Replacements in a nanobody against a Caudoviricetes DNA binding protein

The target, a DNA binding protein from unclassified Caudoviricetes: MAQKHTPTKAGNNLNQMRIMAGHTQQSLADAAGVSQKTISAIETGRIPFPTIQTAFSLAQALDCEPDDFMEFTFKKKPKTSTKLSSLKKKLSK

The starting nanobody, numbered sequentially along its chain: QVQLVESGGGSVQAGGSLRLSCAASGSTSGILGMGWYRQAPGKQRELVAAINIAGETFYADFVKGRFTISRDNAKNTVYLQMNSLKPEDTAVYYCKATKRVSPGSTRLEKYWGQGTQVTVSS

Backbone model:
């Protein structure tokens, strides 16, 4: 039985945006300067948290926001609903 | 400018079928992908299915096996064949198209249709 990797919200968003932008995994890889295996891993959920650099490269190639396929979890937000990090706001294009 | 016109919506009983069409007109050269989204009252708009110029498709998990997206490139039209409809499929269905701003640009323009209502009664 094949190992199940459940696509994350980020992976599904990447898949959707890649297809709507007219890209194969390889052509997006070329445009973003990443490997096709990295794109496949993100889309399948093997890589649930792409690096910030990868997120920016994909966002530029897809003409979208990096936030569309990034998730941030703050260590100090577990029970008190601490506000989201400003890092996410800094990543706007 | 791209204009998108949806058609084929309506009311059906559960288990029934509908075929949605989305015809693109205007400056359709450079369309890279087209897809269907839906929005039920009180819910966020969500992707249903998409197809691109390379023929690659995407289906949301909730519709795989029941819906089929297809494209007629000669007519700049995409279709969504919706079978085995359920009451939870009730929503306004929107067509979306993505087009390159100009040859060689990485910038994309996104176009939406006005939507067509699908109502599935039990």
């Amino acid at each position: 039985m094949a190992q199940k990797h459940t696509p994350t919200k980020a992976g599904n968003n990447l898949n959707q945006m890649r297809i709507m932008a007219g890209h194969t995994q390889q052509s997006l890889a070329d445009a973003a300067g990443v490997s096709q295996k990295t794109i496949s891993a993100i889309e399948t959920g093997r890589i649930p948290f792409p690096t910030i650099q990868t997120a920016f490269s994909l966002a530029q190639a897809l003409d979208c926001e990096p936030d569309d396929f990034m998730e941030f979890t703050f260590k100090k937000k577990p029970k008190t609903s601490t506000k989201l990090s400003s890092l996410k706001k800094k990543l706007s294009k | 400018q791209v204009q998108l016109v949806e058609s084929g919506g309506g009311s059906v009983q559960a288990g029934g079928s509908l075929r949605l069409s989305c015809a693109a007109s205007g400056s359709t050269s450079g369309i890279l992908g087209m897809g269907w989204y839906r929005q039920a009252p009180g819910k966020q708009r969500e992707l249903v299915a998409a197809i691109n110029i390379a023929g690659e498709t995407f289906y949301a998990d909730f519709v795989k096996g029941r819906f089929t997206i297809s494209r007629d490139n000669a007519k700049n039209t995409v279709y969504l064949q919706m079978n085995s409809l359920k009451p939870e499929d009730t929503a306004v269905y929107y067509c979306k198209a993505t087009k390159r701003v100009s040859p060689g640009s990485t910038r994309l323009e996104k176009y939406w249709g006005q939507g067509t209502q699908v109502t599935v009664s039990s």

All structures and outcomes here were computed, and none was measured in an assay.

The first mutant was G33P/N52W/L108Y. In CDR1, G33 grazed target I19 and M20. In CDR2, N52 hydrogen-bonded to the backbone of target I19 and H23 and lay against I19 and G22. In CDR3, L108 rested on target A21 and D63, with a backbone hydrogen bond to the latter. According to the prediction, the mutant was far worse at holding the target, and it had no reliable pose. Tryptophan probably could not reproduce the asparagine's bonds, though any of the three replacements could have been responsible.

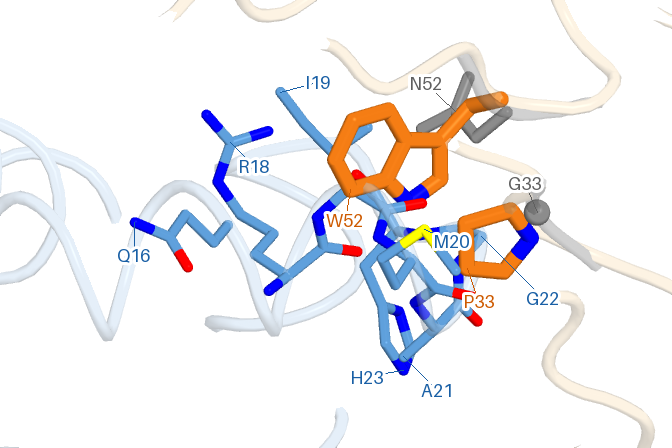
N52W and G33P overlaid on the earlier pose near target I19 to H23, with old side chains gray, new ones orange and target residues blue. The close-ups each come from a single predicted structure, whose polar contacts are dashed; only those that persist from model to model count as bonds in the text.

E56T/F58N changed CDR2, where E56 formed a salt bridge with target R18 and touched I19, and F58 covered target N15, Q16 and I19. Predicted binding deteriorated sharply, with no convincing placement of the binder. Threonine has no charge to offer the arginine, which may have mattered, but its effect could not be separated from that of F58N.

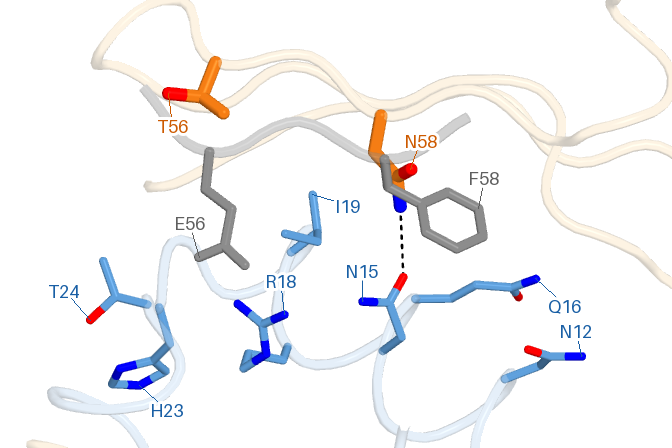
F58N and E56T with target N15, Q16, R18 and I19.

G33D/E56D/L108F altered the glycine beside target I19 and M20, the salt-bridge partner of target R18, and the leucine on target A21 and D63. The model flagged a large affinity loss and could not settle on a pose. E56D preserved the charge, so the likelier trouble was a carboxylate near hydrophobic target side chains at binder position 33, or the ring at 108.

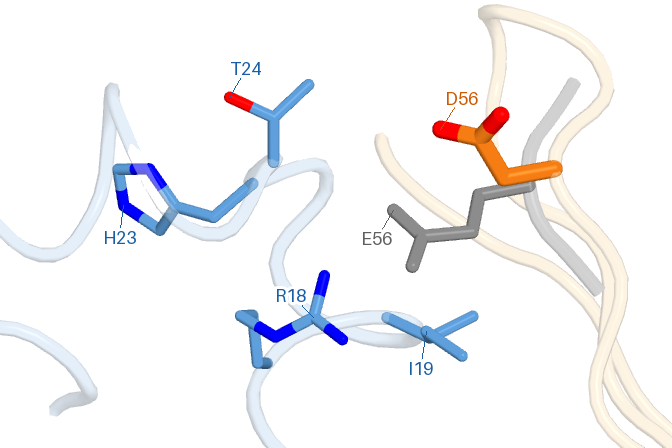
E56D overlaid on the earlier pose, with target R18 and I19.

A54V/T57I involved two CDR2 residues at the margin, A54 just reaching target T24 and T57 just reaching target I19. The prediction made this binder better at holding the target, and it became the working design. V54 now packed against T24, while I57 remained peripheral and binder F58 lost its packing on I19. The valine's extra methyl groups plausibly filled space beside the target's loop, although neither replacement was tried alone.

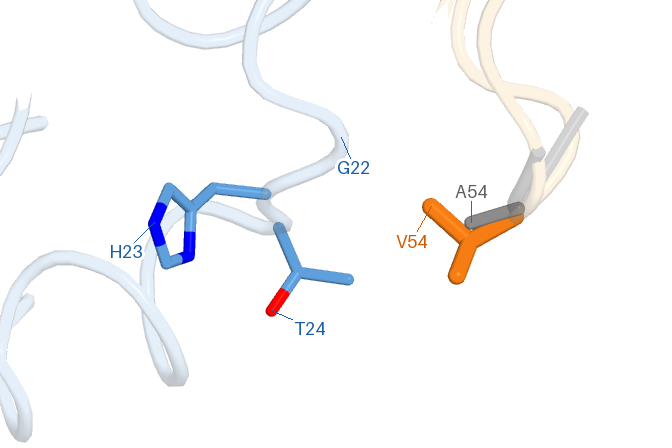
A54V with target G22, H23 and T24.

L32H/G33Y replaced neighbours in CDR1, the leucine resting on target A21 and the glycine skimming target I19 and M20. Computed binding fell steeply, and no dependable complex emerged. Glycine lets a backbone approach closely, and a tyrosine there may have held the loop away from the target's helix.

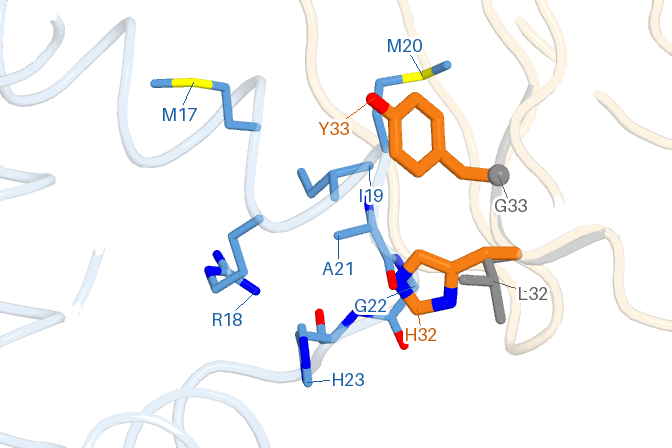
G33Y and L32H overlaid on the earlier pose, with target I19 to G22.

L32N/R100Q changed the same leucine on target A21, together with a CDR3 arginine that brushed target A21 and H23. The calculation pointed to an affinity gain, and both replacements joined the working design. N32 lay against target G22, and Q100 made no lasting contact. Binder T98 moved its packing from target M20 to A21, L108 lost its packing on A21, and N52 lost its bond to I19. These exchanges did not clearly explain the gain.

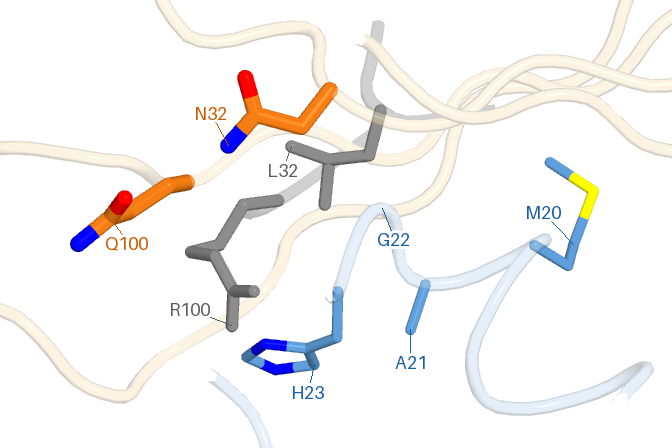
L32N and R100Q with target M20 to H23.

In G33R/I57N/F58Y, the binder's glycine had lightly touched target I19 through G22, its isoleucine had grazed target I19, and its phenylalanine had leaned on target Q16. The mutant was predicted to hold the target far worse, with no trustworthy pose. A long, charged side chain at position 33 seemed the most likely obstacle, given how near that glycine lay to the helix.

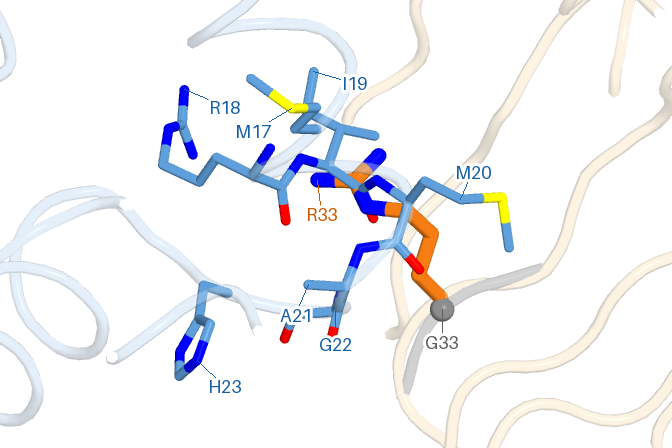
G33R overlaid on the earlier pose, with target I19 to G22.

G35V/N52Y/L108M took in CDR1's G35, at the edge of target M20; N52, lying on target I19 and G22 and bonded to the H23 backbone; and L108, now only near target A21 and A61. Modelled binding deteriorated badly, and the binder's position became uncertain. Valine may have crowded M20, or tyrosine may have been too large for the asparagine's site.

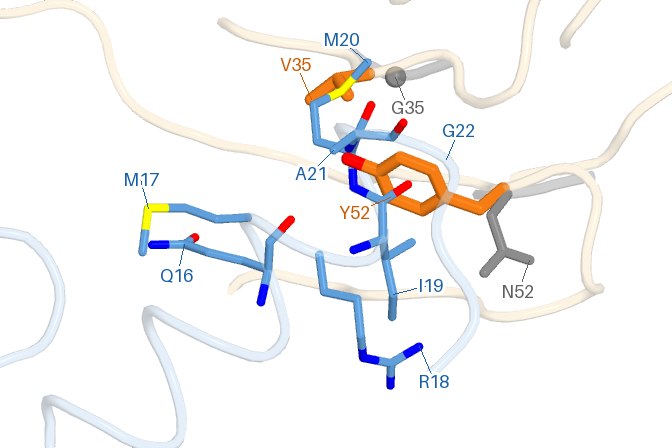
N52Y and G35V overlaid on the earlier pose, with target I19, M20 and G22.

G33A/K96F added a methyl group to the glycine facing target I19 through G22 and replaced the CDR3 lysine that lay against target M20. A large affinity loss was predicted, without a credible pose. Perhaps even alanine was too big at 33, but a rigid ring in place of the flexible lysine was an equally reasonable suspect.

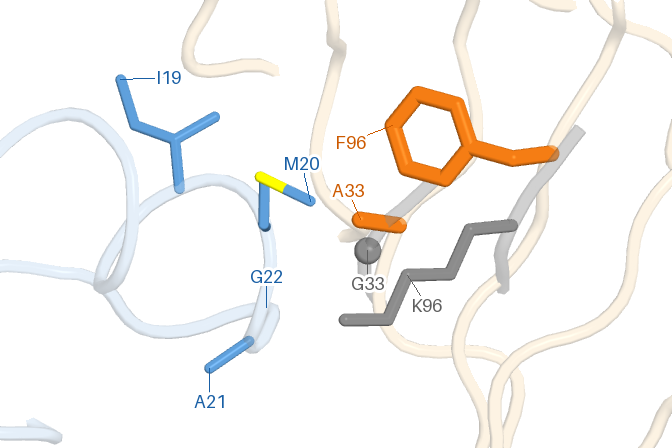
G33A and K96F with target I19 to G22.

K96R/T98R changed that lysine on target M20 and the nearby threonine, which hydrogen-bonded to the M20 backbone and packed on target A21. The prediction left the binder much worse at holding the target and gave it no firm placement. Lysine to arginine is conservative, so the large side chain in the threonine's close-fitting site was the more probable cause.

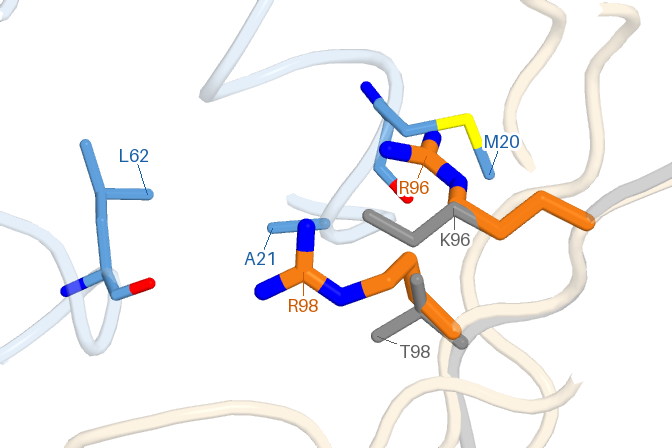
T98R and K96R overlaid on the earlier pose, with target M20, A21 and L62.

T98R/L108H again replaced the threonine at target M20 and A21, this time with the leucine loosely adjoining target A21 and A61. Expected binding dropped heavily, and the complex could not be modelled with confidence. Two such results sharing T98R strengthened the suspicion that arginine did not fit there, without proving it.

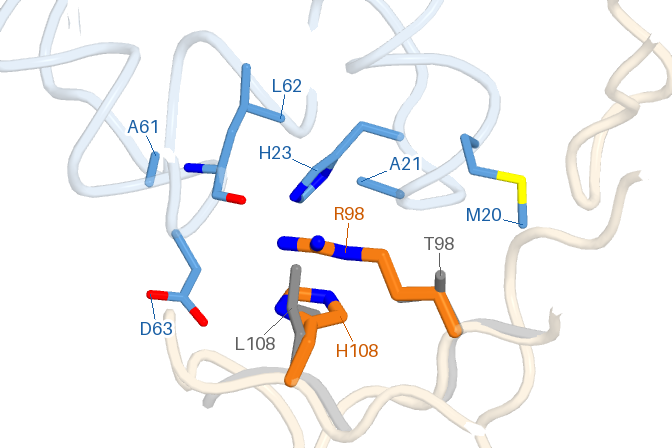
T98R and L108H overlaid on the earlier pose, with target M20, A21 and A61 to D63.

N32L/N52V/T98Q restored leucine at the position touching target G22 and replaced two hydrogen-bonding residues, N52 at the target H23 backbone and T98 at the target M20 backbone. The model signalled a severe loss of affinity and found no reliable pose. Leucine had been accommodated in the starting design, so the other two looked more suspect: valine has no side-chain hydrogen-bonding group, and glutamine places its own farther out than threonine does.

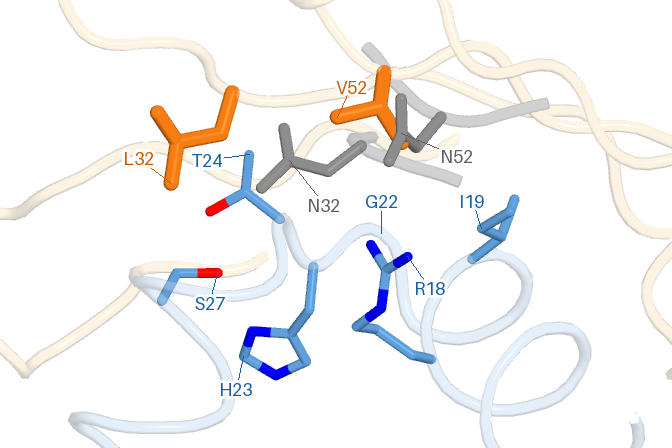
N52V and N32L with target I19, G22 and H23.

E56D/K110R kept both charges. E56 had paired with target R18 and touched I19, while K110 in CDR3 had paired with target D63 and bonded to its backbone. By the prediction, the binder was about as good at holding the target as before, and the working design stayed unchanged. D56 retained both contacts, and R110 kept the salt bridge while bonding to the backbone of target L62 instead. Both sites apparently tolerated a different reach, which also made E56D an unlikely culprit in G33D/E56D/L108F.

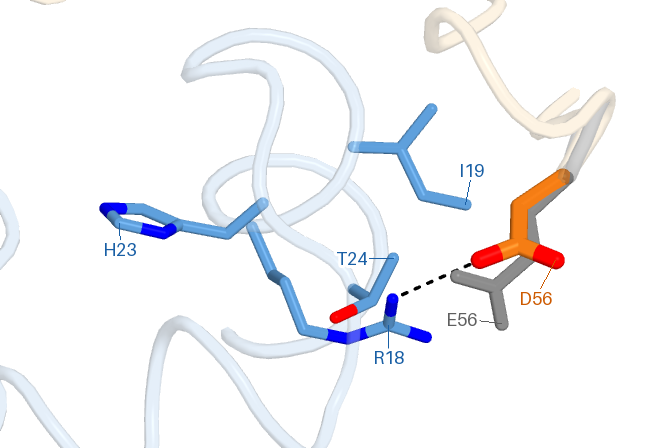
E56D with target R18 and I19, the old binder overlaid on the new pose.

N52R/K96Q/K110G replaced the asparagine on target I19, G22 and H23, the lysine on target M20, and the lysine paired with target D63. Predicted binding deteriorated greatly, leaving no convincing pose. Glycine could not make the salt bridge and arginine was probably too long for position 52, so several contacts may have gone at once.

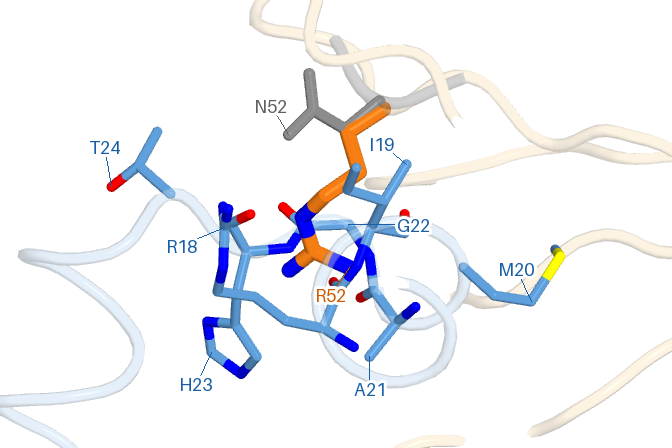
N52R overlaid on the earlier pose, with target I19, G22 and H23.

N32R/A97L changed the asparagine against target G22 and a CDR3 alanine that scarcely reached target M20. The calculation flagged a large affinity loss, although it did yield a pose. R32 hydrogen-bonded to the backbone of target A21 and G22, and L97 had no persistent contact. Binder N52 traded its bond to target H23 for one to I19, and T98 lost its packing on A21, while L108 regained A21 and D63. New hydrogen bonds were evidently no guarantee of improvement, and the contacts left the size of the loss unexplained.

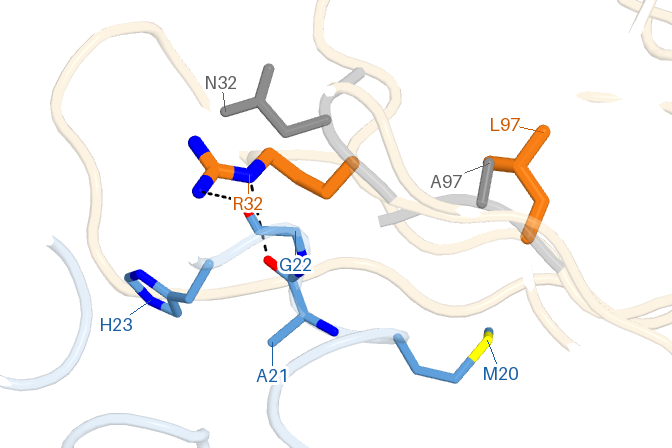
N32R and A97L with target M20 to H23.

N32M/F58I/R107Y replaced the residues on target G22 and Q16, respectively, and a CDR3 arginine with no regular target contact. The prediction made the binder worse at holding the target, and the pose shifted. I58 packed on target Q16 and I19, M32 only skimmed target G22, T24 and S27, and Y107 stayed clear. Binder L47 moved from target Q16 to M20 and L108 gained G22 and H23, but A50 lost M20 and N52 lost I19. The shift may have loosened the fit around the helix.

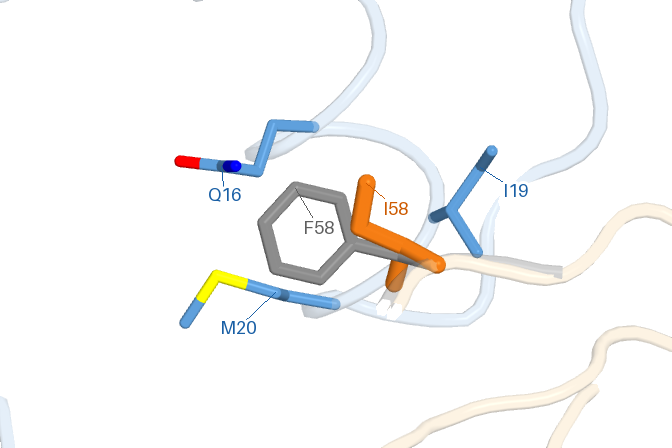
F58I with target Q16, I19 and M20, the old binder overlaid on the new pose.

I57M/K96R changed the isoleucine grazing target I19 and the lysine against target M20. Computed binding held roughly steady, and neither replacement was carried forward. M57 stayed marginal, and R96 packed on M20, presumably because arginine offers a similarly long, flexible stem. This pointed further to T98R as the problem in K96R/T98R.

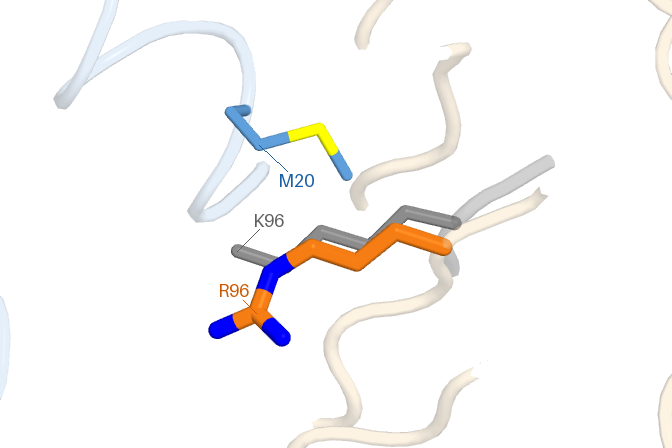
K96R with target M20.

N32M/A50G/F58T replaced the asparagine on target G22, the CDR2 alanine on target M20 and the phenylalanine on target Q16. The model indicated an affinity gain, and this mutant became the working design. T58 hydrogen-bonded to Q16 and packed on target Q16, I19 and M20. M32 kept the G22 contact, and G50 only brushed I19 and M20. Binder L47 gained packing on M20, the binder Y59 backbone bonded to Q16, and K96 swapped its packing on M20 for a bond to that residue's backbone. Binder T98 lost its bond to M20, and N52 its packing on I19. Smaller residues at 50 and 58 may have let the helix settle closer, though no replacement could be credited individually.

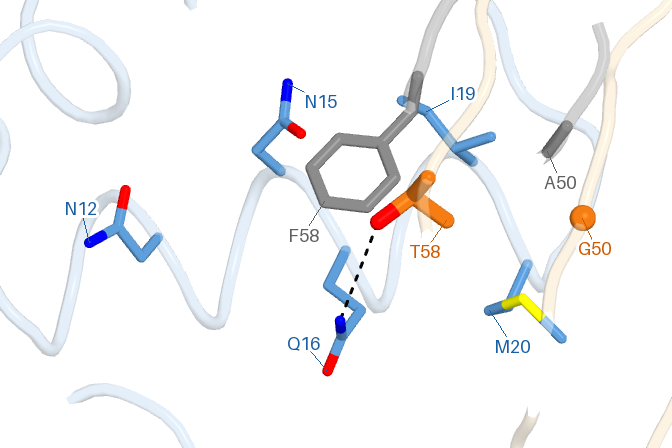
F58T and A50G with target Q16, I19 and M20.

That mutant was the best overall, carrying L32M/A50G/A54V/T57I/F58T/R100Q, with a confidently modelled interface and far better predicted binding than the start.

The final sequence: QVQLVESGGGSVQAGGSLRLSCAASGSTSGIMGMGWYRQAPGKQRELVAGINIVGEITYADFVKGRFTISRDNAKNTVYLQMNSLKPEDTAVYYCKATKQVSPGSTRLEKYWGQGTQVTVSS

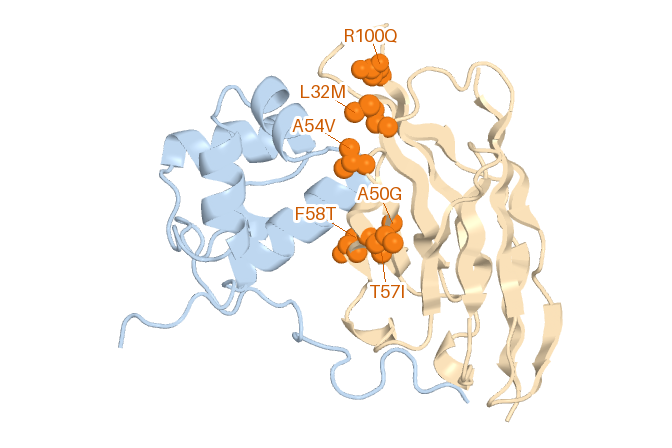
The final complex, with the target pale blue, the binder pale orange and side chains differing from the start as orange spheres.

The predictions favored a close fit around the target's helix from Q16 to A21 and the following loop, G22 to T24. On the binder, that meant threonine at 58, bonding to Q16 and packing on I19 and M20, alongside glycine at 50, with framework Y37 and L47 against M20. It meant an acidic residue at 56 for R18, lysine or arginine at 96 beside M20, and compact polar N52 and T98 for the target backbone at H23 and A21. Valine at 54 suited T24, and methionine or asparagine at 32 suited G22. At the edge, binder T106 rested on target D30 and A31, and L108 on H23.

The predictions argued against adding bulk where the binder approached the helix and loop most closely. Every mutant that replaced binder G33, N52, T98 or L108 fared far worse, as did the one that removed the charge at 56. All carried other replacements too, so these are positions to treat with caution, and none was shown to be essential on its own.